# A nanobody against a YlxP-like protein from Thermincola

Target, the Thermincola YlxP-like protein (possibly a single domain of it): MFVGICSVDIHIPWARSLKDKRQELKGIIDKLKNRFNVSVAEVAAQDFWQHAVLGISTVSASADLTRQTLQKAVDYIEENANVEVVDFNIEVL

Starting nanobody, numbered sequentially along the chain: EVQLVESGGGLVQAGGSLRLSCAASGFTGPIAEATWYRQAPGKEREWVAAISGSGSTYYADSVKGRFTISRDNSKNTVYLQMNSLKPEDTAVYYCNVGIAIDEDTGEDYWGQGTQVTVSS

Every structure and effect described here comes from computational prediction, not from measurement.

## Round 1: T35N, S56N and G98L

With T35N, S56N and G98L, predicted affinity improves greatly over the starting design. In CDR3, Gly98 has no side chain and only grazes the target's Trp49, whereas leucine packs against both Trp49 and Gln50. In CDR1, Thr35 merely brushes the target's His51, but asparagine hydrogen-bonds to it and to Gln50, which loses its bond to the binder's framework Tyr37. In CDR2, Asn56 does what serine did, bonding to the target's Asp47 and resting on Phe48.

Fuller packing and new hydrogen bonds plausibly explain the gain, though no replacement can be credited alone. This design becomes the template.

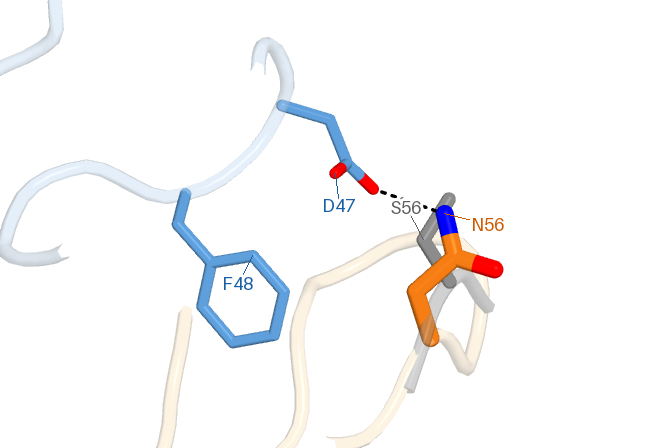
S56N beside the target's Asp47 and Phe48, with the old side chain in gray, the new one in orange and target residues in blue. Throughout, dashed lines are the polar contacts of just the one model drawn; the text goes by what most predictions agree on, which may be fewer bonds.

## Round 2: N56E, Y58W and I99L

For binding to the target, N56E, Y58W and I99L are predicted to be harmful. Glu56 still lies on the target's Phe48, but puts a negative charge near Asp47, where asparagine offered a hydrogen bond. In CDR2, Tyr58 bonded to the target's Asp9 and packed against Asp9, Phe48 and His51; tryptophan keeps only the packing on Asp9. Leu99 in CDR3 gives up a marginal contact with Trp49, and its neighbor Leu98 slips off the target's Gln50. Repulsion and thinner packing are the likely costs, and the template stands.

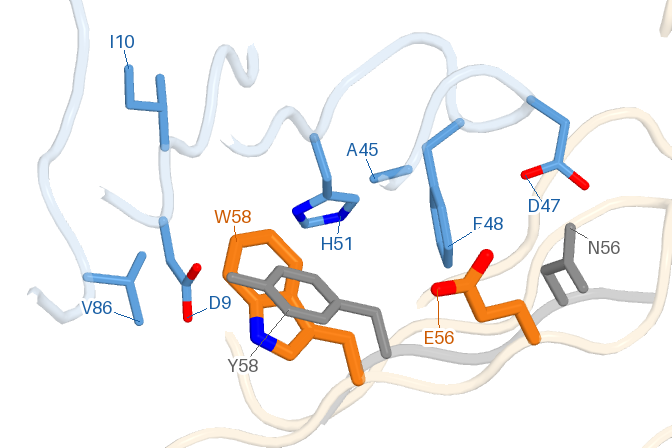
Y58W and N56E with the target's Asp9, Asp47, Phe48 and His51.

## Round 3: S52L, S54Q and N56R

S52L, S54Q and N56R appear to hurt modelled binding severely. In the template, all three CDR2 residues hydrogen-bond to the target's Asp47, and Ser52 and Asn56 also lie against Phe48. The variant has no reliable placement on the target, so its contacts are unknown. Leucine cannot supply a side-chain hydrogen bond, and three larger residues may crowd the site even though arginine complements aspartate in charge. The template is kept.

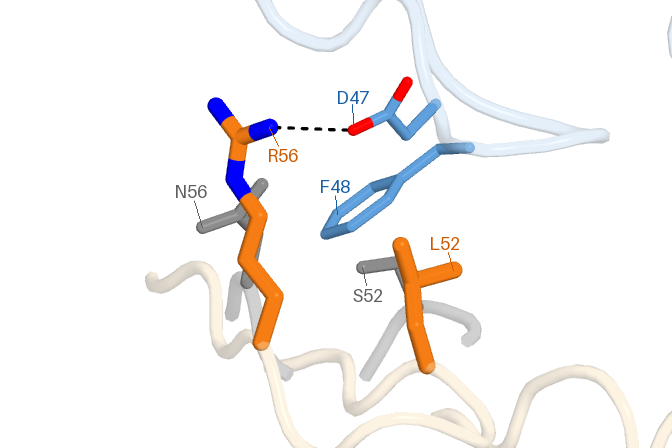
S52L and N56R near the target's Asp47 and Phe48.

## Round 4: L98H, A100M and D108Q

With L98H, A100M and D108Q, the binder's expected affinity falls sharply. These CDR3 replacements put a polar ring where Leu98 packed on the target's Trp49 and Gln50, lengthen a side chain that only brushed Trp49, and remove the charge that paired Asp108 with the target's Arg16. The resulting complex is too uncertain to read. Losing a hydrophobic contact and a salt bridge together could account for the decline, and nothing is carried forward.

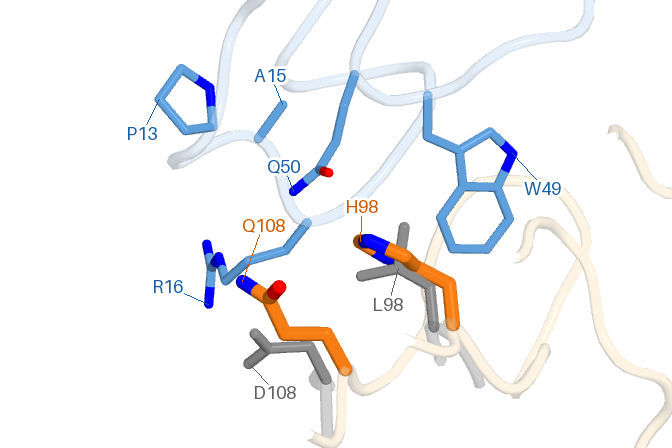
L98H and D108Q with the target's Arg16, Trp49 and Gln50.

## Round 5: Y58K, A100P and D108E

The combination of Y58K, A100P and D108E improves predicted affinity. Lys58 turns tyrosine's hydrogen bond with the target's Asp9 into a salt bridge while still packing on Phe48 and His51. Lysine suits such a site because its hydrocarbon stem can lie against rings while its tip reaches an acid.

Pro100 packs on the target's Trp49, which alanine hardly reached, and may also stiffen CDR3. Glu108 preserves aspartate's packing and salt bridge with Arg16. The added contacts seem to outweigh the loss of the bond between the binder's Asn35 and the target's His51. All three replacements enter the template.

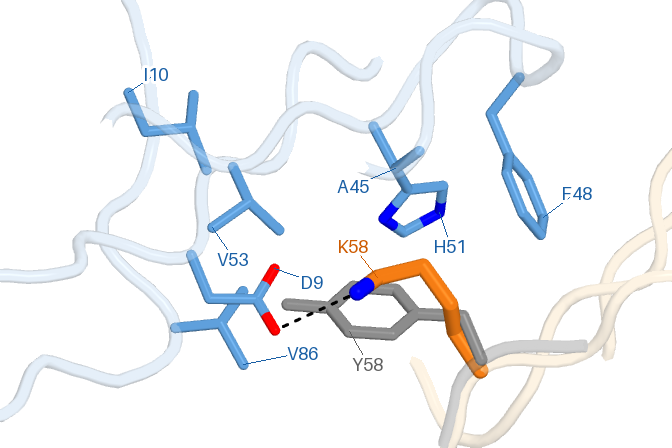
Y58K among the target's Asp9, Phe48, His51 and Val53.

## Round 6: A32L, E33F and A50Y

A32L, E33F and A50Y bring a steep predicted decline from the template. In CDR1, Ala32 sits on the target's Trp49, while Glu33 packs on Phe48 and Trp49 and hydrogen-bonds to the backbone of Trp49 and Gln50. Ala50 in CDR2 lies against the target's Phe48 and His51. No dependable binding geometry emerges for the variant. Large hydrophobic residues might seem natural partners for an aromatic loop, but they probably lack room here, and phenylalanine cannot make glutamate's bonds. The template is unchanged.

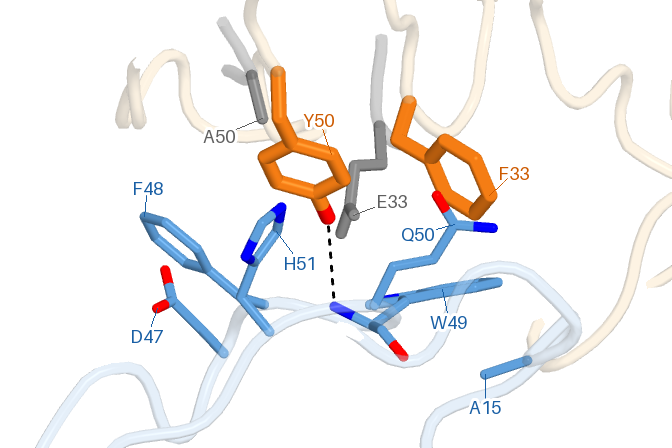
E33F and A50Y around the target's Phe48, Trp49, Gln50 and His51.

## Round 7: N56Y, T57I and E107W

N56Y, T57I and E107W are computed to be very harmful to binding. Tyr56 packs on the target's Asp47 and Phe48 but lacks asparagine's hydrogen bond. Ile57 in CDR2 is as peripheral to Phe48 as threonine was, and Trp107 in CDR3 makes no lasting contact, where glutamate grazed the target's Arg16. Elsewhere, the binder's Asn35 regains its bond to His51 and the backbone of Ser54 bonds to Asp47. The lost bond at position 56 may matter, but the contacts do not explain so large a drop. The variant is set aside.

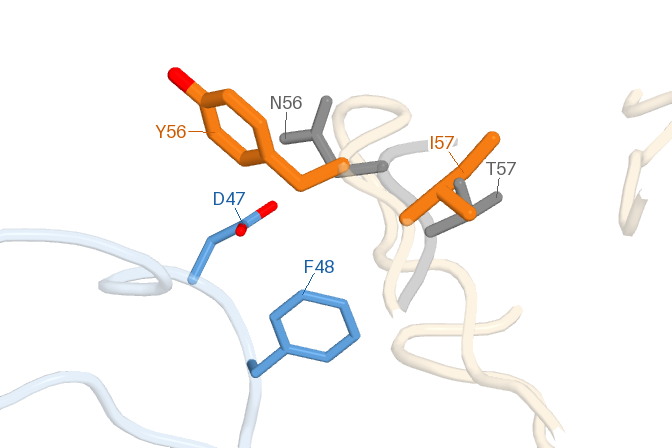
N56Y and T57I beside the target's Asp47 and Phe48.

## Round 8: N35Y, P100I and D104H

N35Y, P100I and D104H seem to hurt predicted binding badly. In the template, Asn35 bonds to the target's Gln50 and Pro100 rests on Trp49. Asp104 in CDR3 packs on the target's Lys19 and bonds to Ser17 through its backbone. The variant's position on the target is unresolved. Tyrosine may be too large at 35, isoleucine frees the loop from proline's constraint, and histidine removes a negative charge beside a lysine. The template stays.

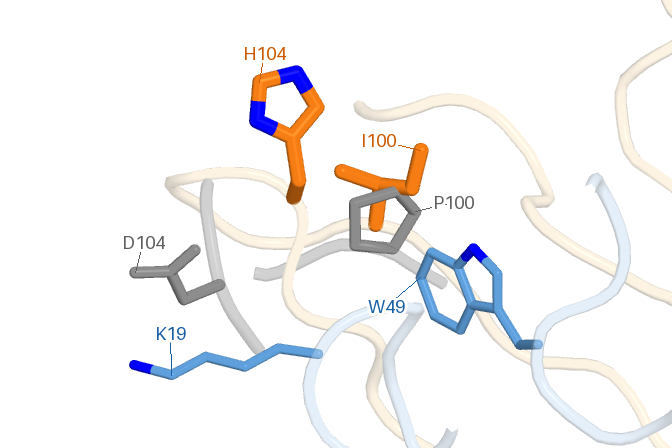
D104H and P100I, laid onto the earlier design's pose, with the target's Lys19 and Trp49.

## Round 9: E33Y, N35Y, G106Q and E108W

With E33Y, N35Y, G106Q and E108W, modelled affinity falls a long way, and the complex cannot be placed with confidence. The tyrosines replace two binder residues that hydrogen-bond to the target's Trp49–Gln50 segment. Tryptophan cannot reproduce Glu108's salt bridge with the target's Arg16, and glutamine may distort CDR3 where Gly106 bonds to that arginine, backbone to backbone. Disturbing two contact regions at once probably underlies the loss. None of the four is retained.

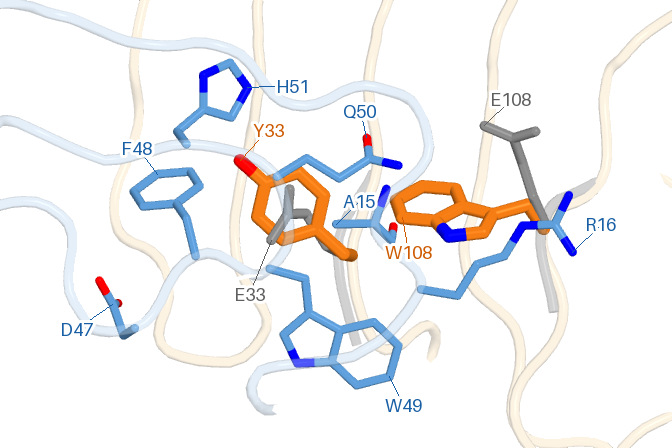
E33Y and E108W, laid onto the earlier design's pose, with the target's Arg16, Phe48, Trp49 and Gln50.

## Round 10: K58R, L98G, P100A and E107L

Together, K58R, L98G, P100A and E107L greatly weaken predicted affinity. Arg58 reproduces lysine's salt bridge with the target's Asp9 and its packing on Phe48 and His51. Positions 98 and 100, however, revert to their small starting residues and only skim the target's Trp49. Leu107 trades a faint contact with Arg16 for an equally faint one with Trp49.

Hydrogen bonds return from the binder's Asn35 and Tyr37 to the target's His51 and Gln50, yet do not compensate. This suggests that covering Trp49 matters more than those bonds. The template is kept.

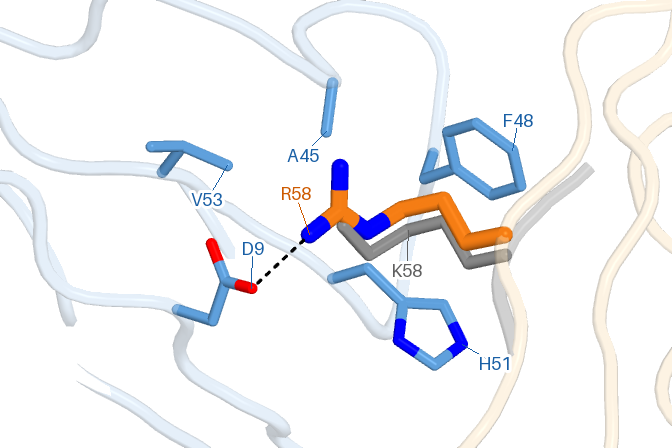
K58R with the target's Asp9, Phe48 and His51.

## Round 11: S52D, N56A and K58F

S52D, N56A and K58F produce a decline in predicted affinity. Positions 52 and 56 still touch the target's Phe48, but both lose their hydrogen bonds to Asp47, and Asp52 sets a like charge beside it. Phe58 packs on the target's Ala45 and Val53 instead of Phe48 and His51, with no salt bridge to Asp9. The binder's Glu33 and Asn35 gain bonds to His51, while Glu33 stops packing on Trp49. Poorer pairing with both target aspartates is a reasonable explanation, and the template holds.

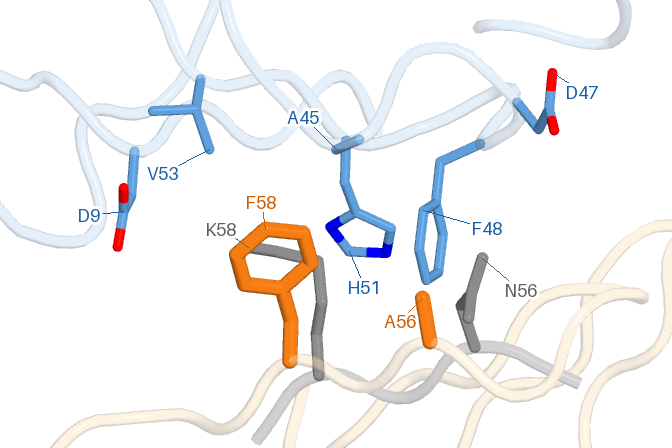
K58F and N56A with the target's Asp9, Ala45, Asp47, Phe48 and Val53.

## Round 12: S52G, S54A, N56Y and D104Y

For predicted binding, S52G, S54A, N56Y and D104Y are highly damaging. Ser52 and Asn56 were hydrogen-bonded to the target's Asp47, with Ser54 at the fringe, and Asp104 lay against the target's Lys19. No trustworthy model of the new contacts results. Glycine and alanine remove hydroxyl groups without adding bulk, so the loss of polar partners may matter as well as any crowding by the tyrosines. The variant is dropped.

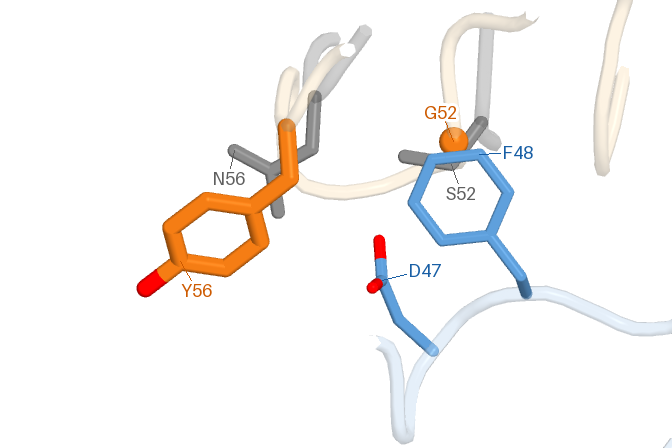
N56Y and S52G near the target's Asp47 and Phe48.

## Round 13: A50F, S52T, T105D and G106E

A50F, S52T, T105D and G106E look strongly detrimental to computed binding, and leave the binder's placement uncertain. Phenylalanine and threonine add bulk where Ala50 and Ser52 already fit against the target's Phe48. In CDR3, Thr105 lightly touched the target's Arg16 and Ser17, and Gly106 bonded to the Arg16 backbone. Extra acids might be expected to attract arginine, but crowding in CDR2 or the loss of glycine's flexibility could override that. The template remains.

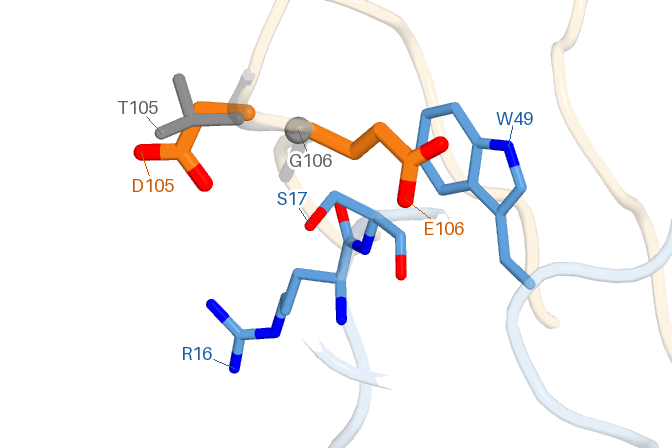
G106E and T105D, laid onto the earlier design's pose, with the target's Arg16 and Ser17.

## Round 14: E33M, T57S and T105S

With E33M, T57S and T105S, predicted affinity falls. Met33 packs on the target's Phe48, Trp49 and Gln50, but cannot replace glutamate's hydrogen bonds to the backbone of the latter two. The serines remain marginal, Ser57 near the target's Phe48 and Ser105 near Arg16, Ser17 and Trp49. The missing backbone bonds are the likeliest cause, suggesting that packing alone is insufficient at position 33. The template is unchanged.

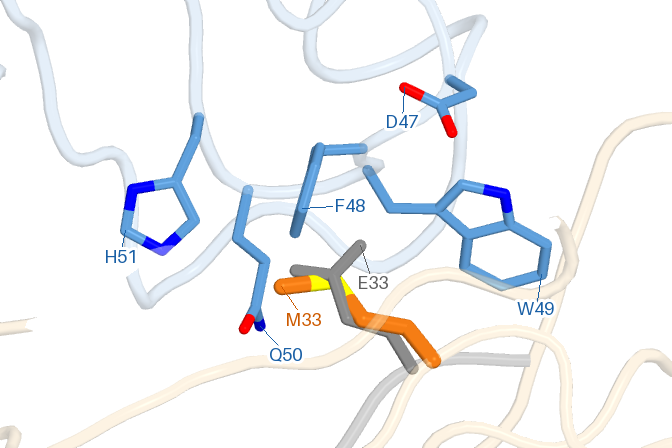
E33M against the target's Phe48, Trp49 and Gln50.

## Round 15: P30N, A34G, T105S and E107A

P30N, A34G, T105S and E107A improve modelled affinity. Positions 30 and 34 in CDR1 have no persistent target contact before or after. Ser105 skims the target's Arg16 and Ser17 as threonine did, and Ala107 gives up glutamate's faint contact with Arg16. The contacts do not explain the gain, which may reflect altered loop shape. Since T105S also appears in round 14, it evidently does not ensure improvement. All four replacements join the template.

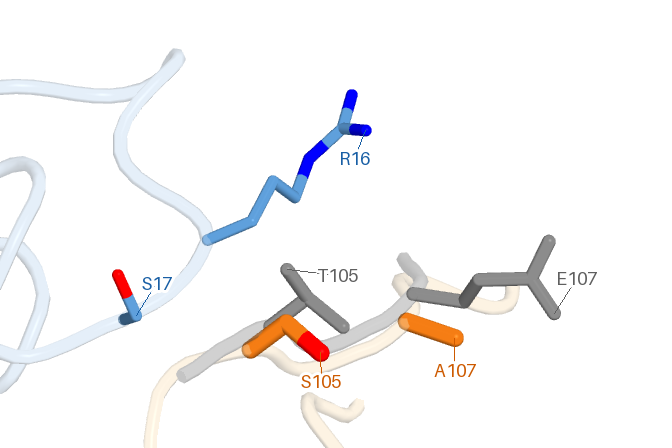
T105S and E107A near the target's Arg16 and Ser17.

## Round 16: N35D, N56Q and I99W

N35D, N56Q and I99W cause a large predicted decline from the template. Asp35 bonds to the target's His51, which Asn35 now only brushes. Gln56 stays on the target's Phe48 but loses the bond to Asp47, perhaps because the same amide sits one carbon farther out. Trp99 touches the target's Trp49 no more than isoleucine did, and the binder's framework Trp47 stops packing on the target's His11. These losses may contribute, though they do not clearly account for the size of the drop. The template is retained.

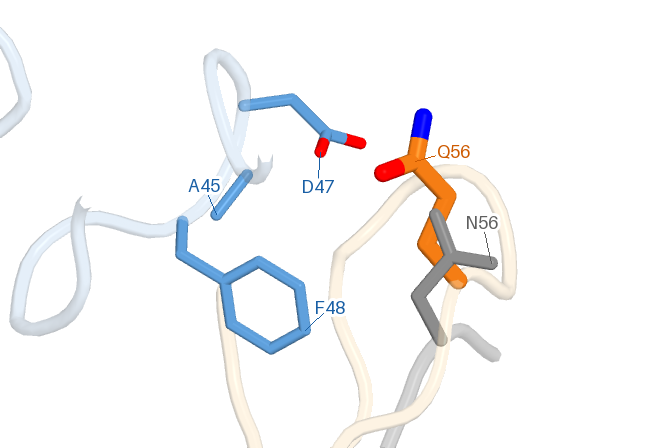
N56Q beside the target's Ala45, Asp47 and Phe48.

## The resulting design

The best design is the template from round 15, which combines the replacements of rounds 1, 5 and 15. Its modelled interface is confident, and it is predicted to bind far better than the starting nanobody.

Final sequence: EVQLVESGGGLVQAGGSLRLSCAASGFTGNIAEGNWYRQAPGKEREWVAAISGSGNTKYADSVKGRFTISRDNSKNTVYLQMNSLKPEDTAVYYCNVLIPIDEDSGAEYWGQGTQVTVSS

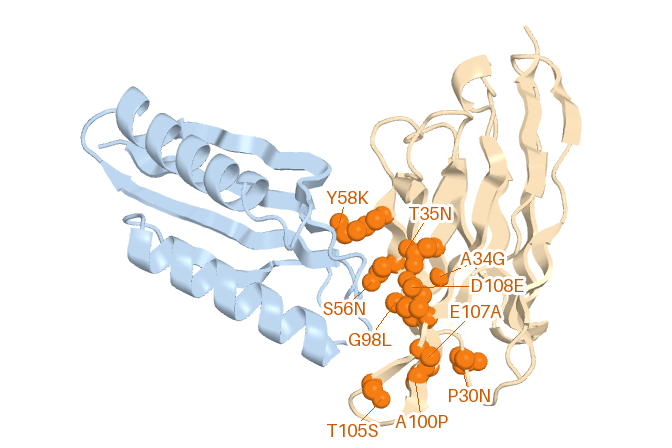
The final complex, with the target in pale blue, the binder in pale orange and side chains that differ from the start as orange spheres.

## What this target wants from a binder

The predictions favor a close fit around the target's loop from Asp47 to Gln50. The binder's Ala32, Leu98 and Pro100 cover Trp49 with compact nonpolar side chains, Ala50 stays small against Phe48, and Glu33 combines packing with hydrogen bonds to the loop's backbone. The target's Asp47 is best served by short, neutral donors: Ser52, Ser54 and Asn56.

On either side, the models favor complementary charges. A long basic residue at binder position 58 reaches the target's Asp9 while lying on Phe48 and His51, and an acid at 108 pairs with Arg16. The binder's Gly106 and Asp104 hold Arg16 and Ser17 through backbone bonds, with Asp104 also against Lys19, while framework Trp47 packs on the target's His11 and His51.

The predictions argue against acids beside the target's Asp47, against uncovering its Trp49, and against bulky residues at binder positions 33, 35, 50, 52 and 56. Because the replacements always come in groups, these preferences are inferences from recurring patterns.